# Substitutions in a minibinder against phage XkdN-like protein

The target is phage XkdN-like protein.

Target sequence: MTEDEKKATVRKYENDILGGLMAAAAYKTDAEEAVPIEIKRNGAVVLSFRIRPMGEDEYLKCKKDNTNYKRNKQLGTRVAESVDAARYRAQLIYEATVEEDRDKIWDNRDAWKNLNVLNGTDLVEVVLKSGEKDEILAKLDEISGYQPTMEDVAKN

Starting binder sequence: SDIEFRGQELDFRPRQSGDRKYSSAIYYDPNDGDTPAFAIYRYTDDDGEEKFAVRDAYDNNVLYNADDVDDALEIMDDALQ

Backbone model:
């Protein structure tokens, strides 16, 4: 069934449970679901990229992946301490950025060198202001249909 | 910057993440000077004490907290053993 046929099926069968289930289950690419983000400084757009919806499992993975550890010098082991909320938020933006835009912007190796950062997530953290991240994350939550609870933030 | 690790001067640059101000430097792979191997972070904690943290490029979803610069350098040195 083509994308146009899937859309027509949903419109024709708005009261039809099967048509609704088929439309909801239809696969869409990141580009088809993505929304644009513009970063403005002094009235000019300095950065533009697209973000795509993220699943609950992807949010939880980003939270888990940003666990801070303390090295035990005597034993050479590591102990979980806390979740780095600031880096978690940066990683959400990095992962939500559609792959084509992420490759050009956040994974730009010349930018890493010039801005002295380790990777794309660190680049997001350095480049974007807190209010810009807040606005992007609010949009991400909206398009994803996922709203992390305070319990989810505190789990690690 | 006066801090060196394995022949590289660590160029700490001021950074801000949210409301937190810190500085960071990158230790580059000695065999490929454009490839980051570690990030070192330097900040002041709530008690006014200078603290450090290290992130390894091969385990970059983990941040190791360090109580001083010697602890941070040891973390990197141990990872390169």
């Amino acid at each position: 069934m083509t994308e146009d046929e899937k859309k027509a099926t949903v419109r024709k069968y708005e009261n039809d449970i099967l048509g609704g289930l088929m439309a909801a289950a239809a696969y869409k690419t990141d580009a088809e679901e993505a929304v644009p983000i513009e970063i403005k400084r002094n009235g000019a757009v300095v950065l533009s990229f697209r973000i795509r919806p993220m699943g609950e499992d992807e949010y939880l993975k980003c939270k888990k992946d940003n666990t801070n550890y303390k090295r035990n010098k005597q034993l050479g082991t590591r102990v979980a301490e806390s979740v780095d909320a600031a880096r978690y938020r940066a990683q959400l933006i990095y992962e939500a950025t559609v792959e084509e835009d992420r490759d050009k912007i956040w994974d730009n190796r010349d930018a890493w060198k010039n801005l002295n950062v380790l990777n794309g997530t660190d680049l997001v953290e350095v480049v974007l202001k807190s209010g810009e991240k807040d606005e992007i994350l609010a949009k991400l939550d909206e398009i994803s249909g996922y709203q992390p609870t305070m319990e989810d933030v505190a789990k690690n | 910057s006066d801090i060196e690790f394995r022949g590289q001067e660590l160029d700490f640059r001021p950074r801000q993440s949210g409301d937190r101000k810190y500085s960071s430097a990158i230790y580059y792979d000695p065999n490929d000077g454009d490839t980051p191997a570690f990030a070192i972070y330097r900040y002041t904690d709530d008690d006014g004490e200078e603290k450090f943290a290290v992130r390894d490029a091969y385990d970059n979803n983990v941040l190791y907290n360090a109580d001083d610069v010697d602890d941070a350098l040891e973390i990197m040195d141990d990872a390169l053993q």

Nothing here is measured experimentally: both the structures and the effects on binding are computational predictions.

## 1. P36D

Binder Pro36 sits in a loop against target Leu118. What is the expected outcome of P36D, with the starting design as the reference?

Prediction: Probably much weaker binding, so the reference stays. The variant has no reliable pose. Placing a charged carboxylate beside a nonpolar leucine may be costly, as may losing proline's rigidity.

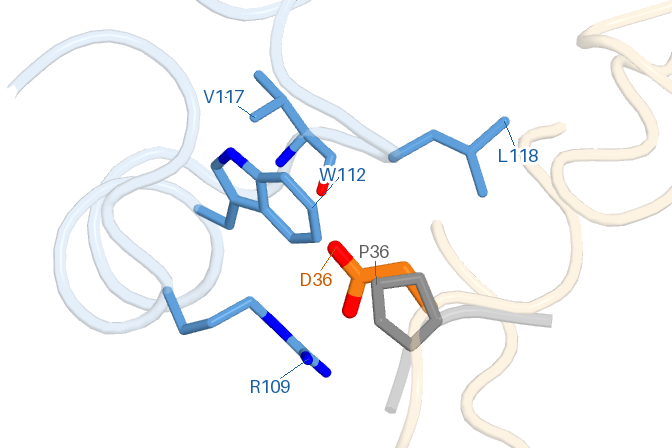
P36D laid onto the earlier pose, with the old side chain gray, the new one orange, and target Arg109, Trp112, Val117 and Leu118 blue. Only one of the repeated predictions is pictured each time, with dashes for its possible hydrogen bonds; the description keeps to bonds found in a majority of the models.

## 2. A39F+Y64E

Binder Ala39, in strand 5, touches target Leu118. Binder Tyr64, in strand 7, lies against target Tyr69, Arg71 and Arg78 and hydrogen-bonds to the last. Does A39F+Y64E gain or lose affinity?

Prediction: It loses much of its computed affinity and is dropped. Its placement is uncertain. Phenylalanine may crowd the leucine, while glutamate gives up a broad aromatic surface, but the two effects cannot be separated.

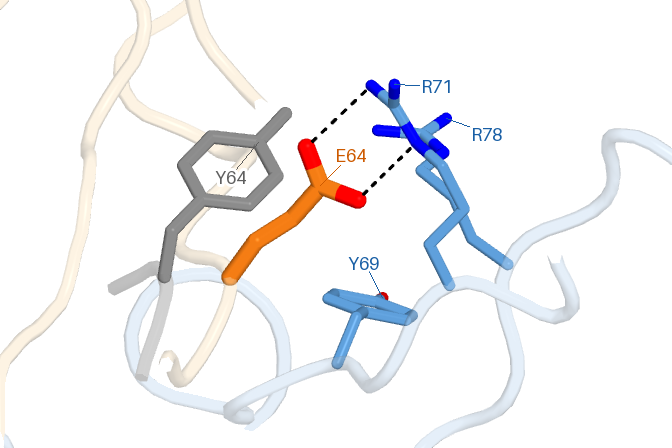
Y64E with target Tyr69, Arg71 and Arg78.

## 3. V62L+E74D

Binder Val62, in strand 7, rests on target Tyr69, and binder Glu74, in the helix, grazes target Lys73. Does V62L+E74D outperform the reference?

Prediction: No, it falls far short, and no dependable complex emerges. Both substitutions preserve chemical character, so shape or reach may matter at one or both sites.

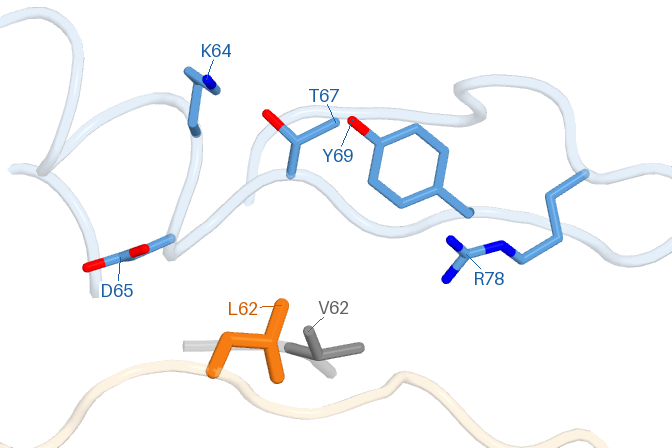
V62L with target Asp65, Thr67, Tyr69 and Arg78.

## 4. I26L

Binder Ile26, in strand 4, nestles against target Asn116, Val117 and Leu118. How is I26L expected to affect binding?

Prediction: Binding probably falls sharply, and isoleucine stays. The variant cannot be placed with confidence. Leucine has the same size but branches farther from the backbone, suggesting that hydrophobicity alone is not enough here.

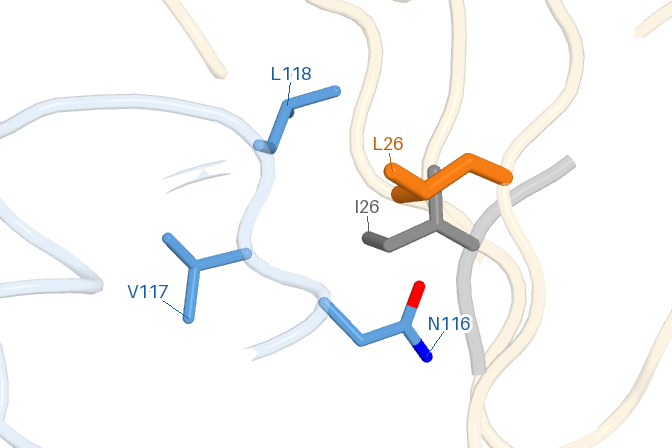
I26L with target Asn116, Val117 and Leu118.

## 5. N61S

Binder Asn61, in strand 7, touches and hydrogen-bonds to target Asp65. Is affinity gained or lost with N61S?

Prediction: Modelled affinity is lost, so asparagine remains. No trustworthy pose is found. Serine can also donate a hydrogen bond, but may be too short to reach the carboxylate.

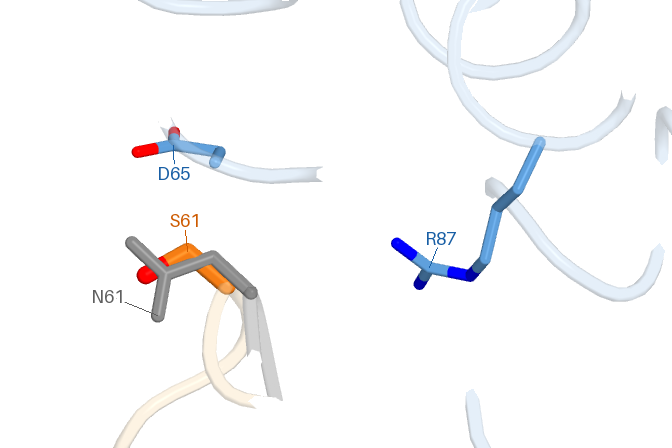
N61S with target Asp65 and Arg87.

## 6. A37Q

Binder Ala37, in strand 5, only brushes target Leu118. Is it fair to say that A37Q beats the reference?

Prediction: No, the two are about on par, and the reference is kept. Glutamine makes the same marginal contact, so its extra length probably lies outside the interface.

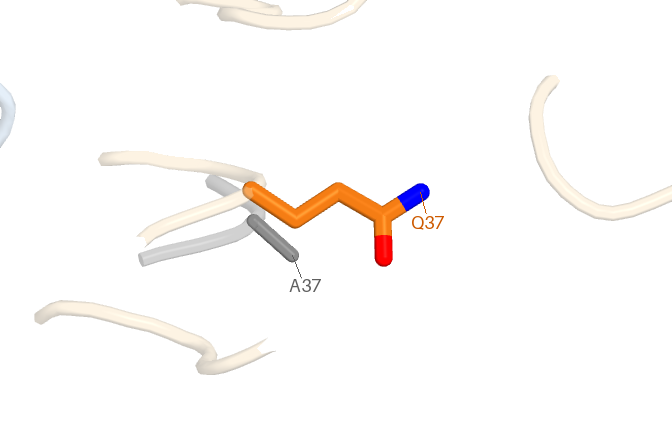
A37Q, with no target residue near enough to draw.

## 7. P36T+N61H

Binder Pro36 leans on target Leu118, while binder Asn61 hydrogen-bonds to target Asp65. What should be expected of P36T+N61H?

Prediction: Probably greatly diminished binding, and neither substitution is kept. The binding mode is unresolved. Threonine may loosen the loop, and histidine's ring may not fit where the amide does; either could account for the loss.

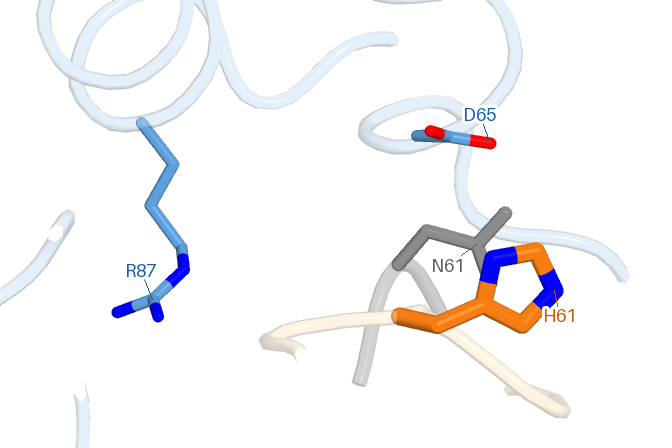
N61H with target Asp65 and Arg87.

## 8. P36V

Does P36V, which puts valine in place of the binder's loop proline against target Leu118, raise or lower affinity?

Prediction: It lowers the predicted affinity, so proline stays. Binder Val36 has no lasting contact, and the pose shifts. Binder Arg15 now touches target Leu118, and binder Tyr22 and Arg55 hydrogen-bond to target Asp122 and the Asp65 backbone, respectively. However, binder Arg13 and Ile26 leave target Asn116, and binder Arg15 loses its bond to the target's Leu115 backbone. Since valine is also nonpolar, proline's shape seems to matter.

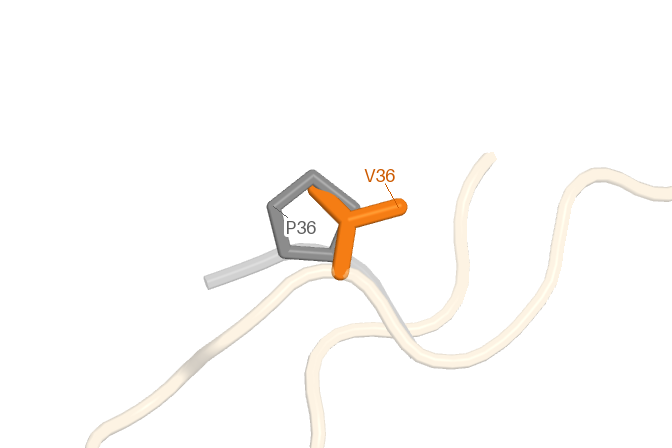
P36V, with the old binder laid onto the new pose and no target residue near enough to draw.

## 9. R15F+D71E

Binder Arg15, in strand 3, hydrogen-bonds to the backbone of target Leu115. Binder Asp71, in the helix, forms a salt bridge with target Lys73. Does R15F+D71E surpass the reference?

Prediction: Yes, by a wide margin, and it becomes the reference. Binder Phe15 packs against target Val117, Asp122, Glu125 and Val126. Binder Glu71 pairs with target Lys70, while binder Asp78 takes up target Lys73. The ring plausibly buries the two valines, and the longer acid may let the helix engage both lysines, though neither substitution is tested alone.

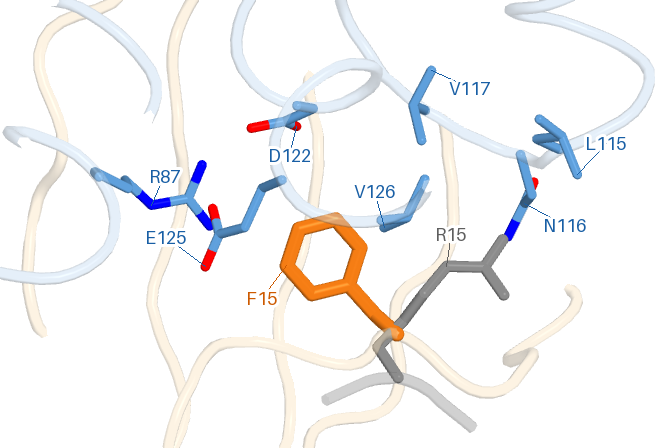
R15F with target Leu115, Val117, Asp122, Glu125 and Val126.

## 10. Y28Q

Binder Tyr28, in strand 4, makes only glancing contact with target Lys113. What is the likely effect of Y28Q?

Prediction: Probably weaker binding, so tyrosine is retained. Binder Gln28 has no persistent partner on the target. So small a change in contacts does not readily explain the loss.

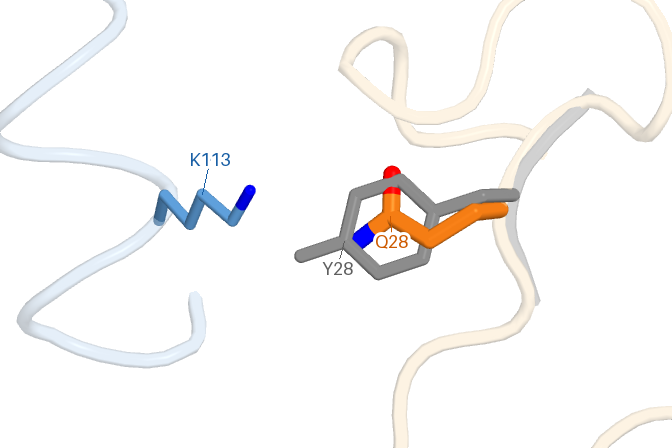
Y28Q with target Lys113.

## 11. F15R+D78E

Binder Phe15 covers target Val117, Asp122, Glu125 and Val126, and binder Asp78, in the helix, pairs with target Arg71 and Lys73. Does F15R+D78E gain or lose affinity?

Prediction: Computed affinity drops steeply, and the reference stands. Binder Arg15 regains its bond to the target's Leu115 backbone but packs only against target Val126, while binder Glu78 holds no steady contact. Reduced packing and lost salt bridges may both contribute.

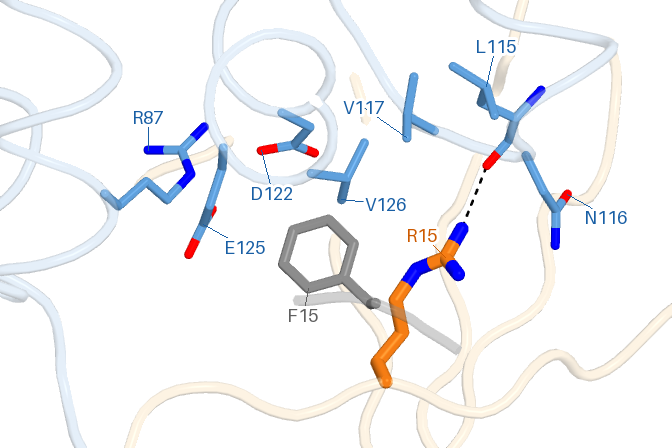
F15R with target Leu115, Val117, Asp122, Glu125 and Val126.

## 12. P36Y

In this reference, binder Pro36 meets both Trp112 and Leu118 of the target. Does P36Y do better?

Prediction: No, it does far worse and is discarded. It yields no convincing pose. Acidic, polar, branched and aromatic replacements have all fared worse, threonine as part of a pair, which suggests that proline's compact ring sets the loop's fit.

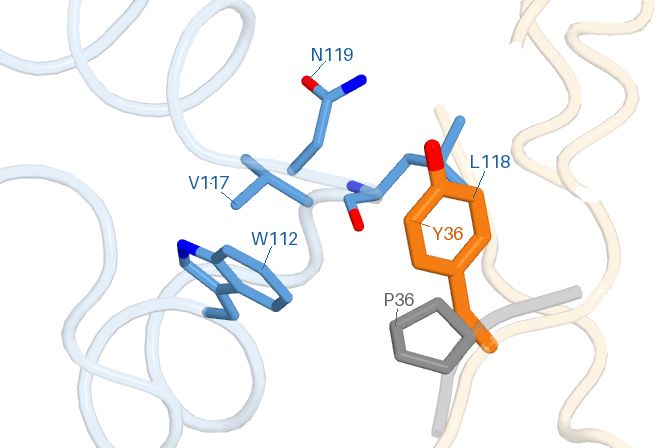
P36Y laid onto the earlier pose, with target Trp112, Val117, Leu118 and Asn119.

## 13. E74W

Binder Glu74, in the helix, now lies against target Lys73 and forms a salt bridge with it. What outcome is expected for E74W?

Prediction: Probably far weaker binding, so glutamate stays. Binder Trp74 rests on target Arg71 and Lys73 but cannot pair with their charges, and binder Asp78 also loses its bridge to that lysine. Added surface apparently cannot replace charge complementarity here.

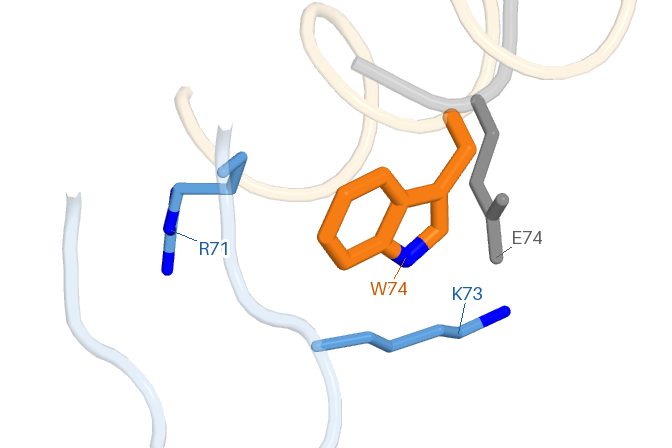
E74W with target Arg71 and Lys73.

## 14. S17A+E71D

Binder Ser17, in a loop, touches and hydrogen-bonds to target Glu125, while binder Glu71 pairs with target Lys70. Which way does S17A+E71D move affinity?

Prediction: Modelled affinity declines, and the pair is dropped. Binder Ala17 keeps the contact without the hydrogen bond, and binder Asp71 switches to target Arg71. Hydrogen bonds appear elsewhere, but binder Asp78 loses target Lys73 and binder Arg55 stops packing against target Arg87. The missing hydroxyl, the shorter acid or both could be responsible.

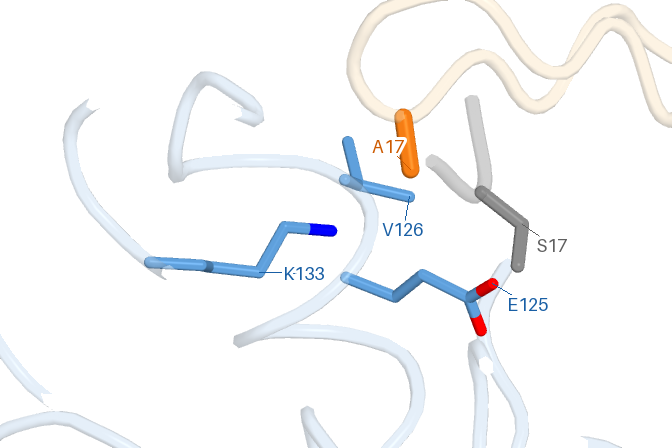
S17A, with the old binder laid onto the new pose, beside target Glu125, Val126 and Lys133.

## 15. D59N

Binder Asp59, in a loop, forms a salt bridge with target Arg78. Does D59N outperform the reference?

Prediction: Yes, and it becomes the new reference. Binder Asn59 has no stable target contact. Elsewhere, binder Tyr22 meets target Glu125, and binder Arg55 and Asn65 hydrogen-bond to target Asn66 and Asn68, respectively. Binder Phe15 leaves target Asp122 and Glu125, and binder Ser17 loses its hydrogen bond. These mixed changes do not clearly explain the gain.

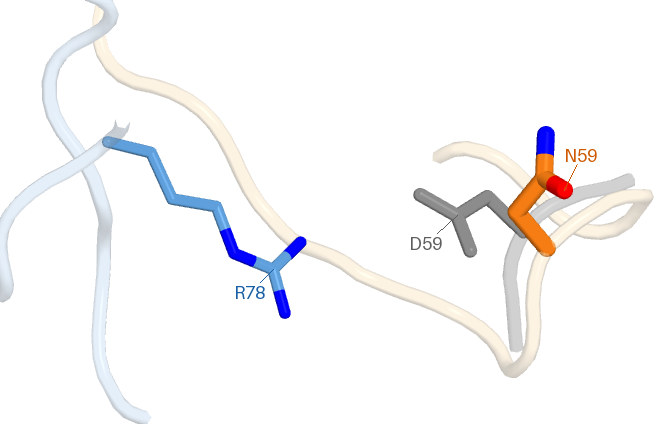
D59N with target Arg78.

## 16. L63S

Binder Leu63, in strand 7, contacts target Asn68 and shares a backbone hydrogen bond with target Tyr69. What is L63S expected to do?

Prediction: It probably improves binding, and it is carried forward. Binder Ser63 keeps both contacts and adds a hydrogen bond to target Arg87. Binder Asn65 gains one to target Ser82, while binder Arg55 loses its bond to target Asn66. A small hydroxyl seems to suit this polar site better than leucine does.

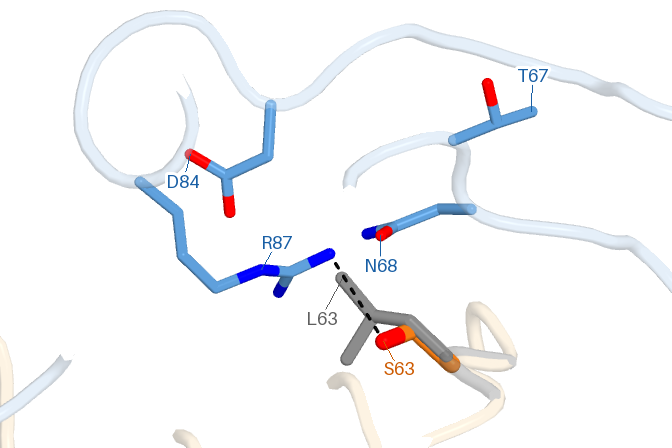
L63S with target Thr67, Asn68, Asp84 and Arg87.

## 17. I26A+E71D

Binder Ile26 sits against target Asn116 and Val117, and binder Glu71 bridges to target Lys70. Is affinity gained or lost with I26A+E71D?

Prediction: Much of the computed affinity is lost, and the reference holds. The pose shifts, with binder Ala26 touching target Leu118 and binder Asp71 finding no steady partner. Binder Tyr22 and Tyr41 gain hydrogen bonds, but binder Asp19 loses its links to target Arg89, Ser130 and Lys133. Shortening either side chain may unseat the binder.

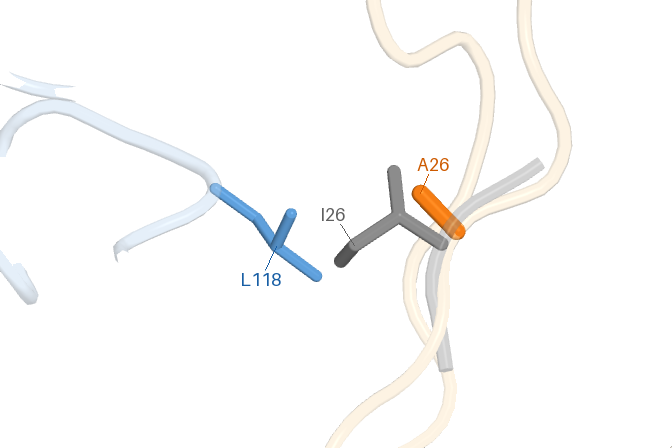
I26A, with the old binder laid onto the new pose, beside target Leu118.

## What does this target want from a binder?

The best design is variant 16, which carries R15F+D59N+L63S+D71E and is predicted to bind far better than the start, with a confidently modelled interface.

Final binder sequence: SDIEFRGQELDFRPFQSGDRKYSSAIYYDPNDGDTPAFAIYRYTDDDGEEKFAVRDAYNNNVSYNADDVDEALEIMDDALQ

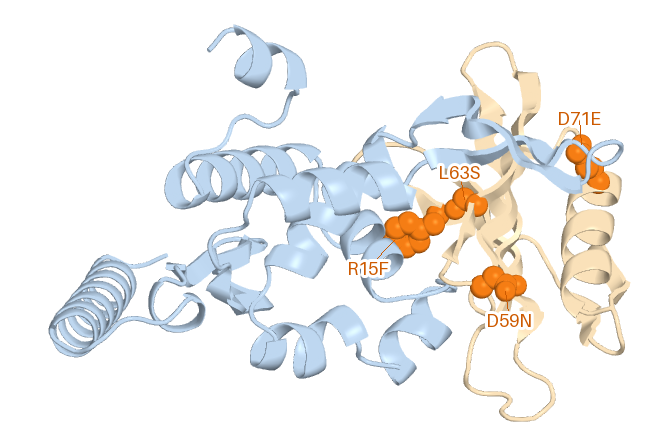
The final complex, with the target pale blue, the binder pale orange and side chains that differ from the start as orange spheres.

The predictions favor closely fitted nonpolar side chains against the target's surface from Trp112 to Val126. In the final design, binder Phe15 covers target Leu115 and Val126, binder Ile26 meets target Asn116 and Val117, and binder Pro36 and Ala39 rest on target Leu118.

They also favor a strand that pairs with the backbone of target Tyr69, here through binder Ser63 and Asn65, whose small polar side chains add hydrogen bonds. Binder Val62 and Tyr64 supply the packing alongside. Nearby, asparagine is preferred to aspartate at binder position 59 and to serine at 61.

The target's basic Lys70, Arg71 and Lys73 are best met by acids on the binder's helix: Glu71, Glu74 and Asp78, although their lengths are varied only in paired substitutions. The binder's loop residues Asp19, Arg20 and Asp34 add further salt bridges, but their importance is untested.

The predictions argue against replacing binder Pro36, reshaping binder Ile26, exchanging binder Tyr28 for glutamine or trading the charge of binder Glu74 for aromatic bulk.